Target, an ArnR1-like winged helix-turn-helix domain-containing protein from a Desulfurococcaceae archaeon (possibly a single domain of it): MVRGSPSTQAVAILEIAAKLGGVVSGEALYAELRKLSDISFGEFLRLLMVLELRGLVRVTTASESRFFIHLTERAIKILTTRELPEEE

Starting minibinder, 91 residues: SFAEEIEELLEAFAENDPPVFREKAERLQRNRELREYFYAWLQRWVGWALRGSPDADDARKEELRALLRKLGEGGSAEAFLEFFRAFLAFQ

Folding the sequences together gives this model.
């Protein structure tokens, strides 16, 4: 059970998406995140919205009920170099 | 940019700062292109929230849809607060 700040949860989202191959369904990503925290679906979506706005993920819609989360090159660079997402 | 404006609105909500949130919401409402971009962007996210919660009560689903429609019709800053409170509590 992970008790973390929003930035910790956002990093976990990026790390899980990378572990799953860099393109992952929203459902699969949420399921993995739930193993680590008691985050609500609404809060998960809010974190994804922020990540998309910051250019760390790109979300595509496959159908009305499904979407995929794509890590951007910027996100991968942050994960592999351990740099903060430009906010210190 | 549109993305920066939306991020600032979301941050003001997360920090629970109603005066700042109201200011950002009103600024967003005054720019038609930003408002239309935001509403279209929100429609996708609400769609996912509704379908990702198949067991959610029909009344809760309709409440979220109604709040989204209110925003698309040029809702007030209070309508923005109602929407985001309902959205984050939705499950």

The site centers on a target helix running from F41 to R54, where nonpolar L45, L48, M49 and L53 lie among charged R46, E52 and R54. Beside it are a strand bearing V59 and a loop from T61 to F67. The binder approaches with helices 1, 3 and 5. All structures and outcomes described here come from modelling, and none has been checked by experiment. Each mutant is made from, and compared with, the best binder so far, called the incumbent.

E11->M, in binder helix 1, is computed to be unfavorable. The glutamate forms a salt bridge with target R54, which neutral methionine cannot supply. That loss may contribute, but the mutant cannot be placed reliably on the target.

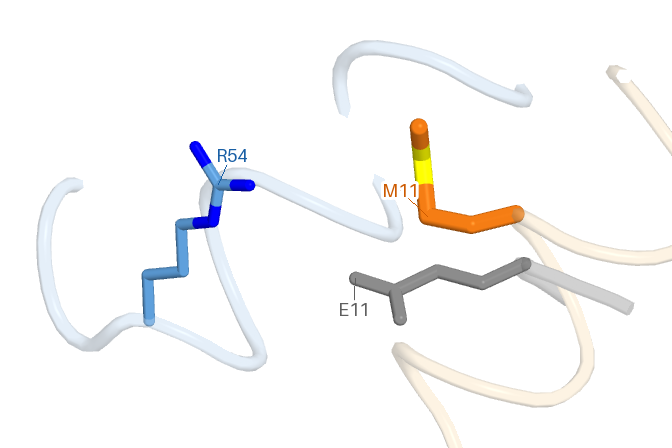
E11->M near target R54, with the old side chain in gray, the new one in orange and target residues in blue. Throughout, dashed lines are the polar contacts of just the one model drawn; only those that persist from model to model count as bonds in the text.

E7->V, one turn earlier, is computed to be about neutral. Valine gives up a salt bridge to target R54 but still rests against that residue, and both it and binder A3 now pack against target L53. The added nonpolar contact plausibly offsets the lost charge pair. The starting design remains the incumbent.

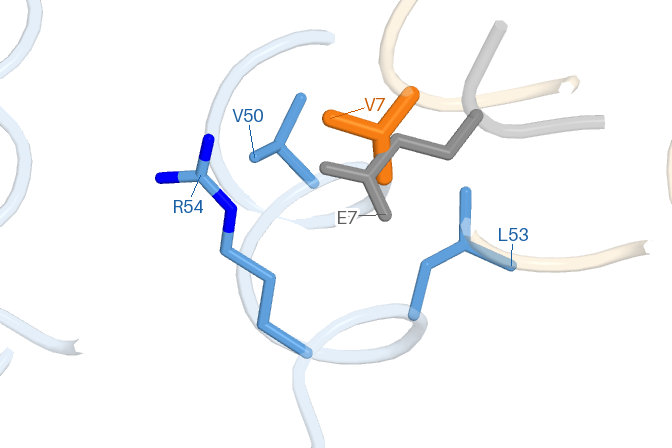
E7->V with target V50, L53 and R54.

In helix 3, W45->I is computed to be unfavorable. The tryptophan spans target L45, L48, M49 and V59, bridging helix and strand. Isoleucine is probably too small to cover this patch, although the mutant's position is too uncertain to assign contacts.

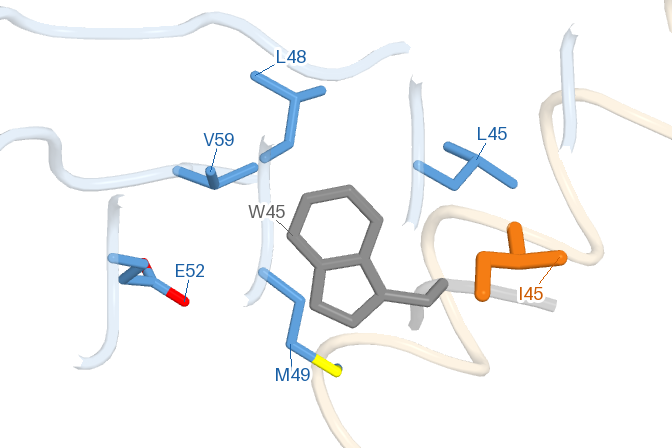
W45->I with target L45, L48, M49, E52 and V59.

A3->R, near the start of helix 1, is computed to be favorable. Alanine only grazes target L53, whereas arginine lies against it and hydrogen-bonds to the backbone of target E52 and L53. Carbonyls near a helix's C-terminal end often lack partners, which may explain why a long hydrogen-bond donor suits this spot. The mutant becomes the incumbent.

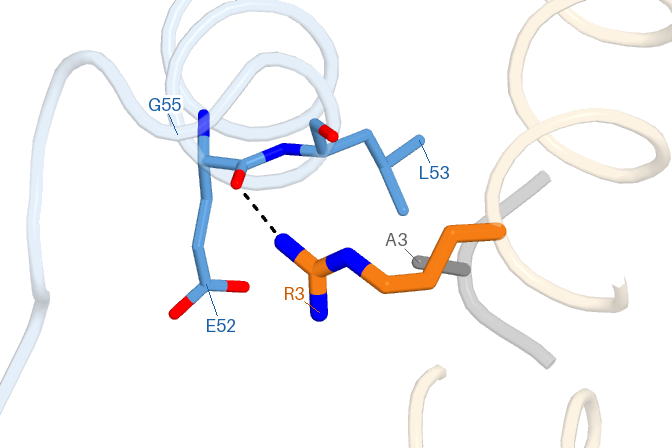
A3->R with target E52, L53 and G55.

For W41->Y, in helix 3, the computed effect is strongly unfavorable. Tryptophan covers target M49 and L53 while donating a hydrogen bond to target E52. Tyrosine is also an aromatic donor, yet it yields no dependable complex, suggesting that the indole's size and geometry matter.

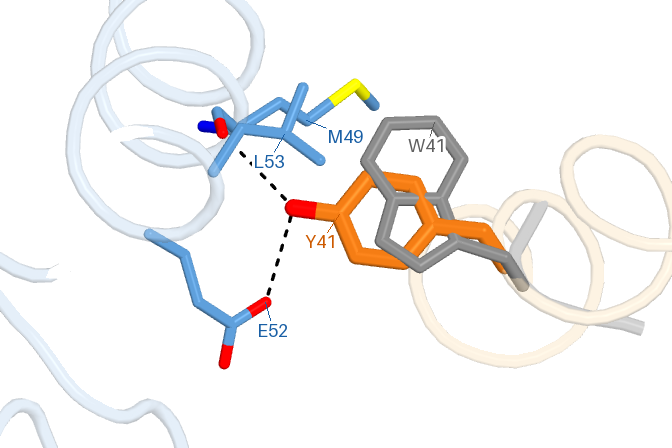
W41->Y with target M49, E52 and L53.

Further along helix 3, W48->I is computed to be favorable. Isoleucine keeps the tryptophan's packing against target V59 and F67 but drops its hydrogen bond to target T61. Binder R51 now reaches target T61 and the backbone of S63, while binder W41 loses its hydrogen bond to target E52. A compact, β-branched side chain may let the helix settle better against the target loop. The mutation joins A3->R in the incumbent.

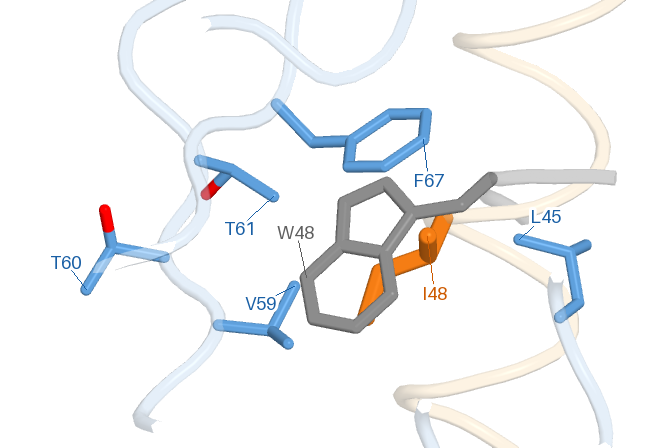
W48->I with target L45, V59, T60, T61 and F67.

W45->Y is computed to be strongly unfavorable. In the incumbent, the tryptophan contacts target L48, M49, E52 and V59. Tyrosine retains M49 and V59 and hydrogen-bonds to E52, but loses L48. Although a few contacts appear elsewhere, binder I48 leaves target V59, and binder R51 leaves target T61 and S63. New hydrogen bonds apparently do not repay the lost packing.

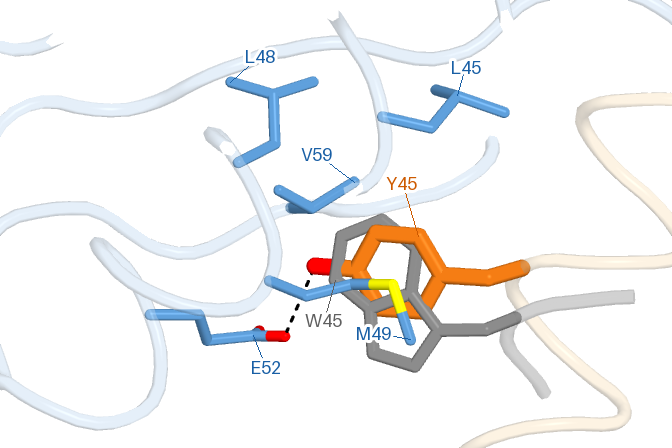
W45->Y with target L45, L48, M49, E52 and V59.

At the same position, W45->R has a strongly unfavorable computed effect. No trustworthy arrangement of the complex emerges. Arginine could in principle pair with target E52, but its flexible, charged chain is probably a poor substitute for a broad ring over target L48, M49 and V59.

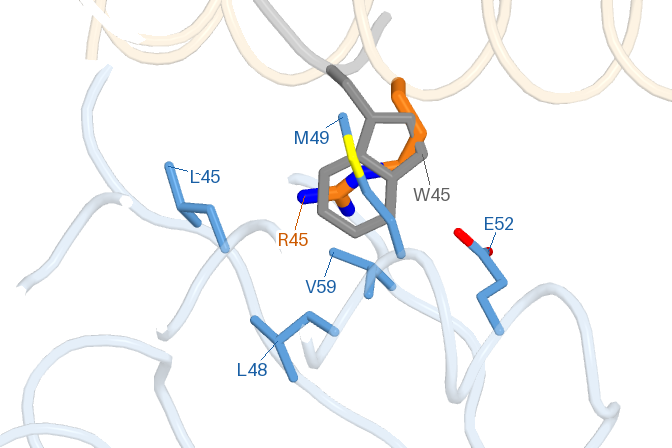
W45->R with target L45, L48, M49, E52 and V59.

W45->V is computed to be unfavorable by a wide margin, and the mutant's placement is unresolved. Valine is nonpolar but presumably too short to reach both the target helix and V59 on the strand, as tryptophan does.

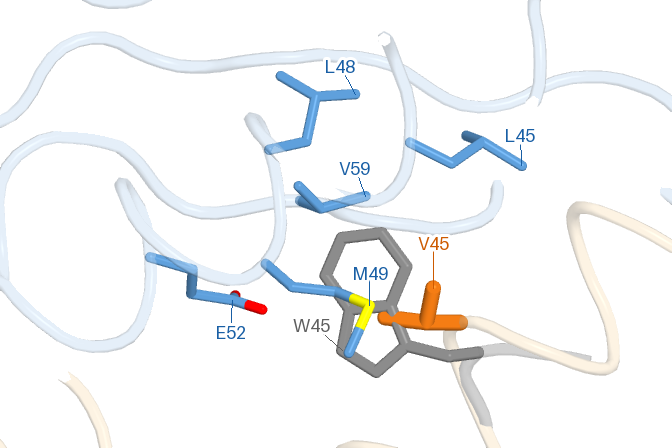
W45->V with target L45, L48, M49, E52 and V59.

The mutation I48->L is computed to be unfavorable. Isoleucine touches target V59 and F67, whereas leucine keeps only F67, and binder R51 loses its contacts with target S63 and S65. Because the two side chains are isomers, the difference points to shape rather than size.

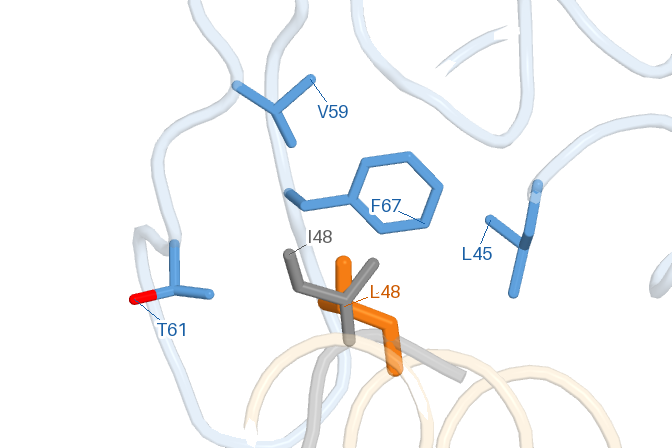
I48->L with target L45, V59, T61 and F67.

In helix 5, F87->R is computed to be unfavorable. The phenyl ring lies on target L45 and M49, while arginine finds no lasting partner, probably because this nonpolar surface offers nothing to a charge. Target R46 also loses its contact with binder L88 and gains one with binder A14.

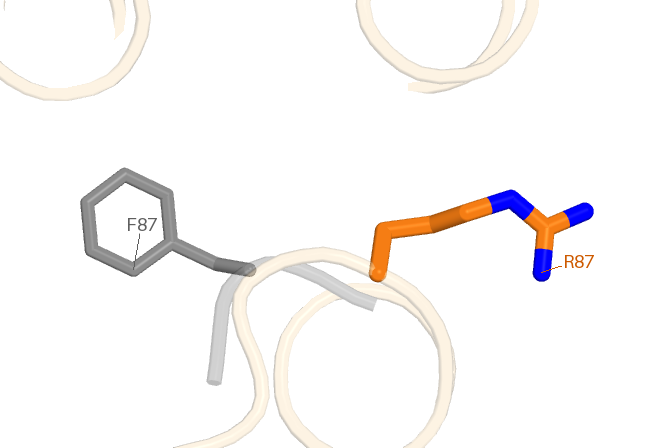
F87->R, with the old binder superposed on the new pose and no target residue near enough to draw.

W45->L gives a strongly unfavorable computed result, with no reliable binding geometry. Leucine preserves hydrophobicity but lacks the flat surface that tryptophan spreads over target L48, M49, E52 and V59. As with isoleucine and valine, nonpolar character alone seems insufficient.

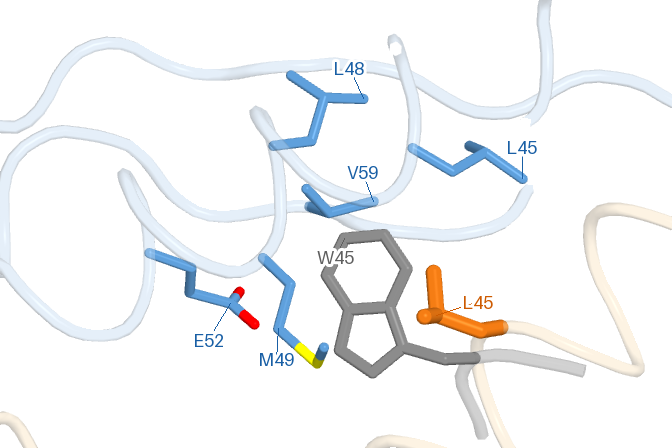
W45->L with target L45, L48, M49, E52 and V59.

R44->D, in helix 3, is computed to be strongly unfavorable. Arginine forms a salt bridge with target E52 and a hydrogen bond to the backbone of target V59. Aspartate makes no persistent contact, though binder W45 gains a hydrogen bond to target E52. The short acid probably fails both by lacking reach and by bringing like charges together.

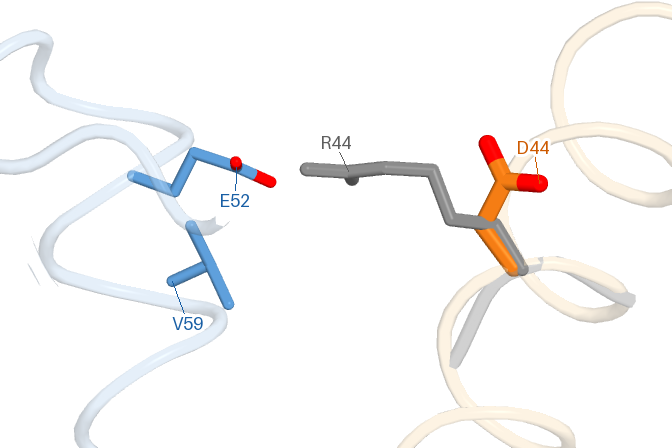
R44->D with target E52 and V59.

At the end of helix 3, G52->H is computed to be favorable. Glycine scarcely reaches target F41 and F67, whereas histidine lies against target S65, R66 and F67. Binder S53 and P54 now meet target F41, and binder I48 trades target V59 for L45, while binder R51 releases target T61 and S63. Filling the space beside the target loop appears to outweigh those losses. The incumbent now carries A3->R, W48->I and G52->H.

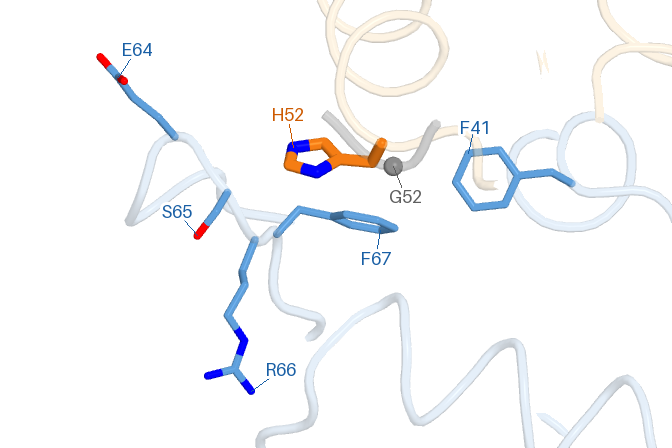
G52->H with target F41, E64, S65, R66 and F67.

On this background, W45->Y is computed to be unfavorable. Tyrosine keeps target L48, M49 and V59 and hydrogen-bonds to target E52 and the L48 backbone, but lacks the tryptophan's contact with target L45. Despite some gains elsewhere, binder L10, R44 and H52 lose contacts with target M49, V59 and S65, respectively. The penalty is smaller than before, but broad coverage again seems worth more than extra hydrogen bonds.

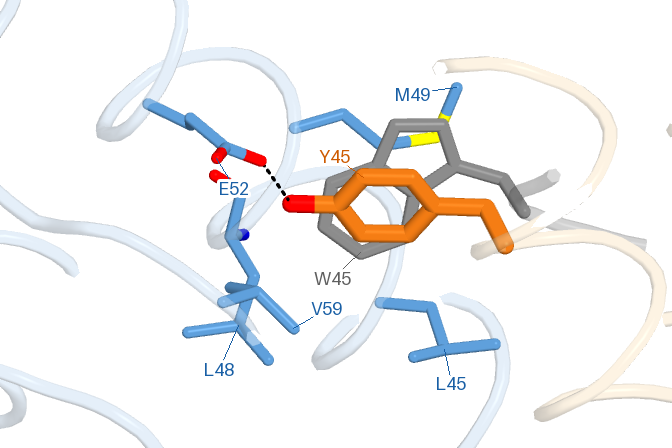
W45->Y in the binder carrying H52, with target L45, L48, M49, E52 and V59.

For D55->P, in the loop after helix 3, the computed effect is strongly unfavorable. Neither residue holds a contact with the target, so direct contacts do not explain the result. Binder H52 gains a hydrogen bond to the backbone of target S65, while binder F87 and L88 lose contacts with target G42 and S40, respectively. Proline may distort the loop by restricting its backbone.

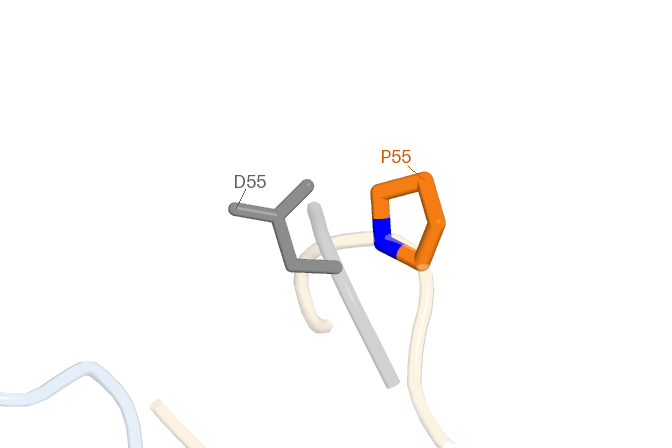
D55->P, with no target residue near enough to draw.

F87->H is computed to be strongly unfavorable. Phenylalanine rests on target G42, L45 and M49, but histidine maintains none of these contacts. Binder L10 also loses target M49, and binder L88 loses target S40 and R46, although binder W45 gains a hydrogen bond to target E52. Together with the arginine mutant, this suggests that the patch disfavors polar side chains, even aromatic ones.

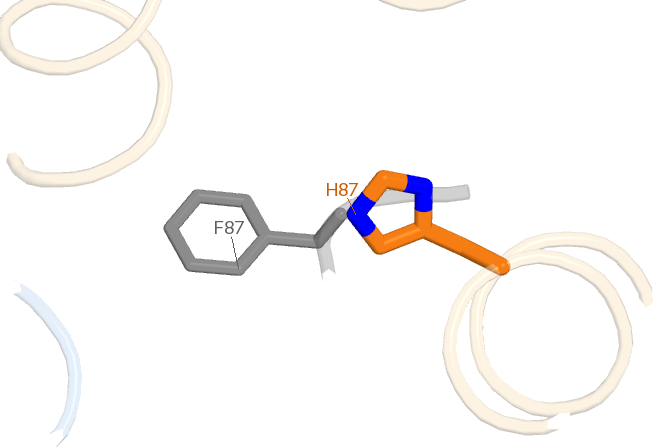
F87->H, with the old binder superposed on the new pose and no target residue near enough to draw.

The best design overall combines A3->R, W48->I and G52->H. It is computed to be far more favorable than the start, and its interface is predicted with confidence.

Final sequence: SFREEIEELLEAFAENDPPVFREKAERLQRNRELREYFYAWLQRWVGIALRHSPDADDARKEELRALLRKLGEGGSAEAFLEFFRAFLAFQ

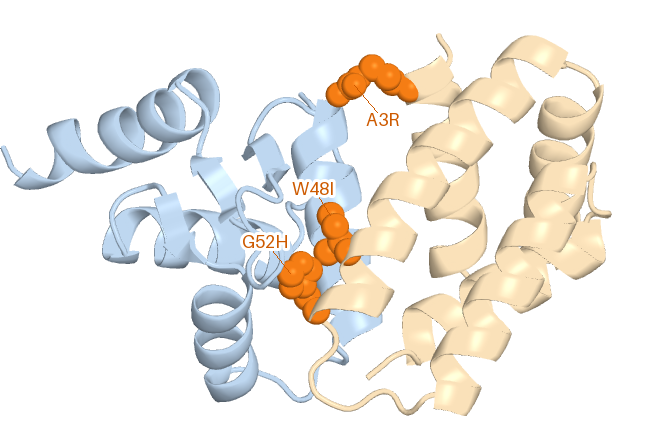
The final complex, with the target in pale blue, the binder in pale orange and the side chains introduced by A3->R, W48->I and G52->H as orange spheres.

The predictions favor a binder that covers the target's nonpolar helix face with large aromatic side chains: W41 over target M49 and L53, W45 reaching from target L45, L48 and M49 to V59, and F87 over target G42, L45 and M49. Beside this core, they favor long hydrogen-bond donors, with binder R44 engaging the target's E52 side chain and V59 backbone, and binder R3 meeting the backbone at the end of the target helix. Toward target F67 and its loop, they prefer isoleucine at binder position 48 to tryptophan or leucine, and histidine at position 52 to glycine.

The changes predicted to be worth avoiding are aliphatic, charged or smaller aromatic replacements for binder W45, tyrosine at 41, an acid at 44, polar side chains at 87 and proline at loop position 55. Of the binder glutamates that initially pair with target R54, E7 tolerates valine, whereas E11 is better kept than changed to methionine.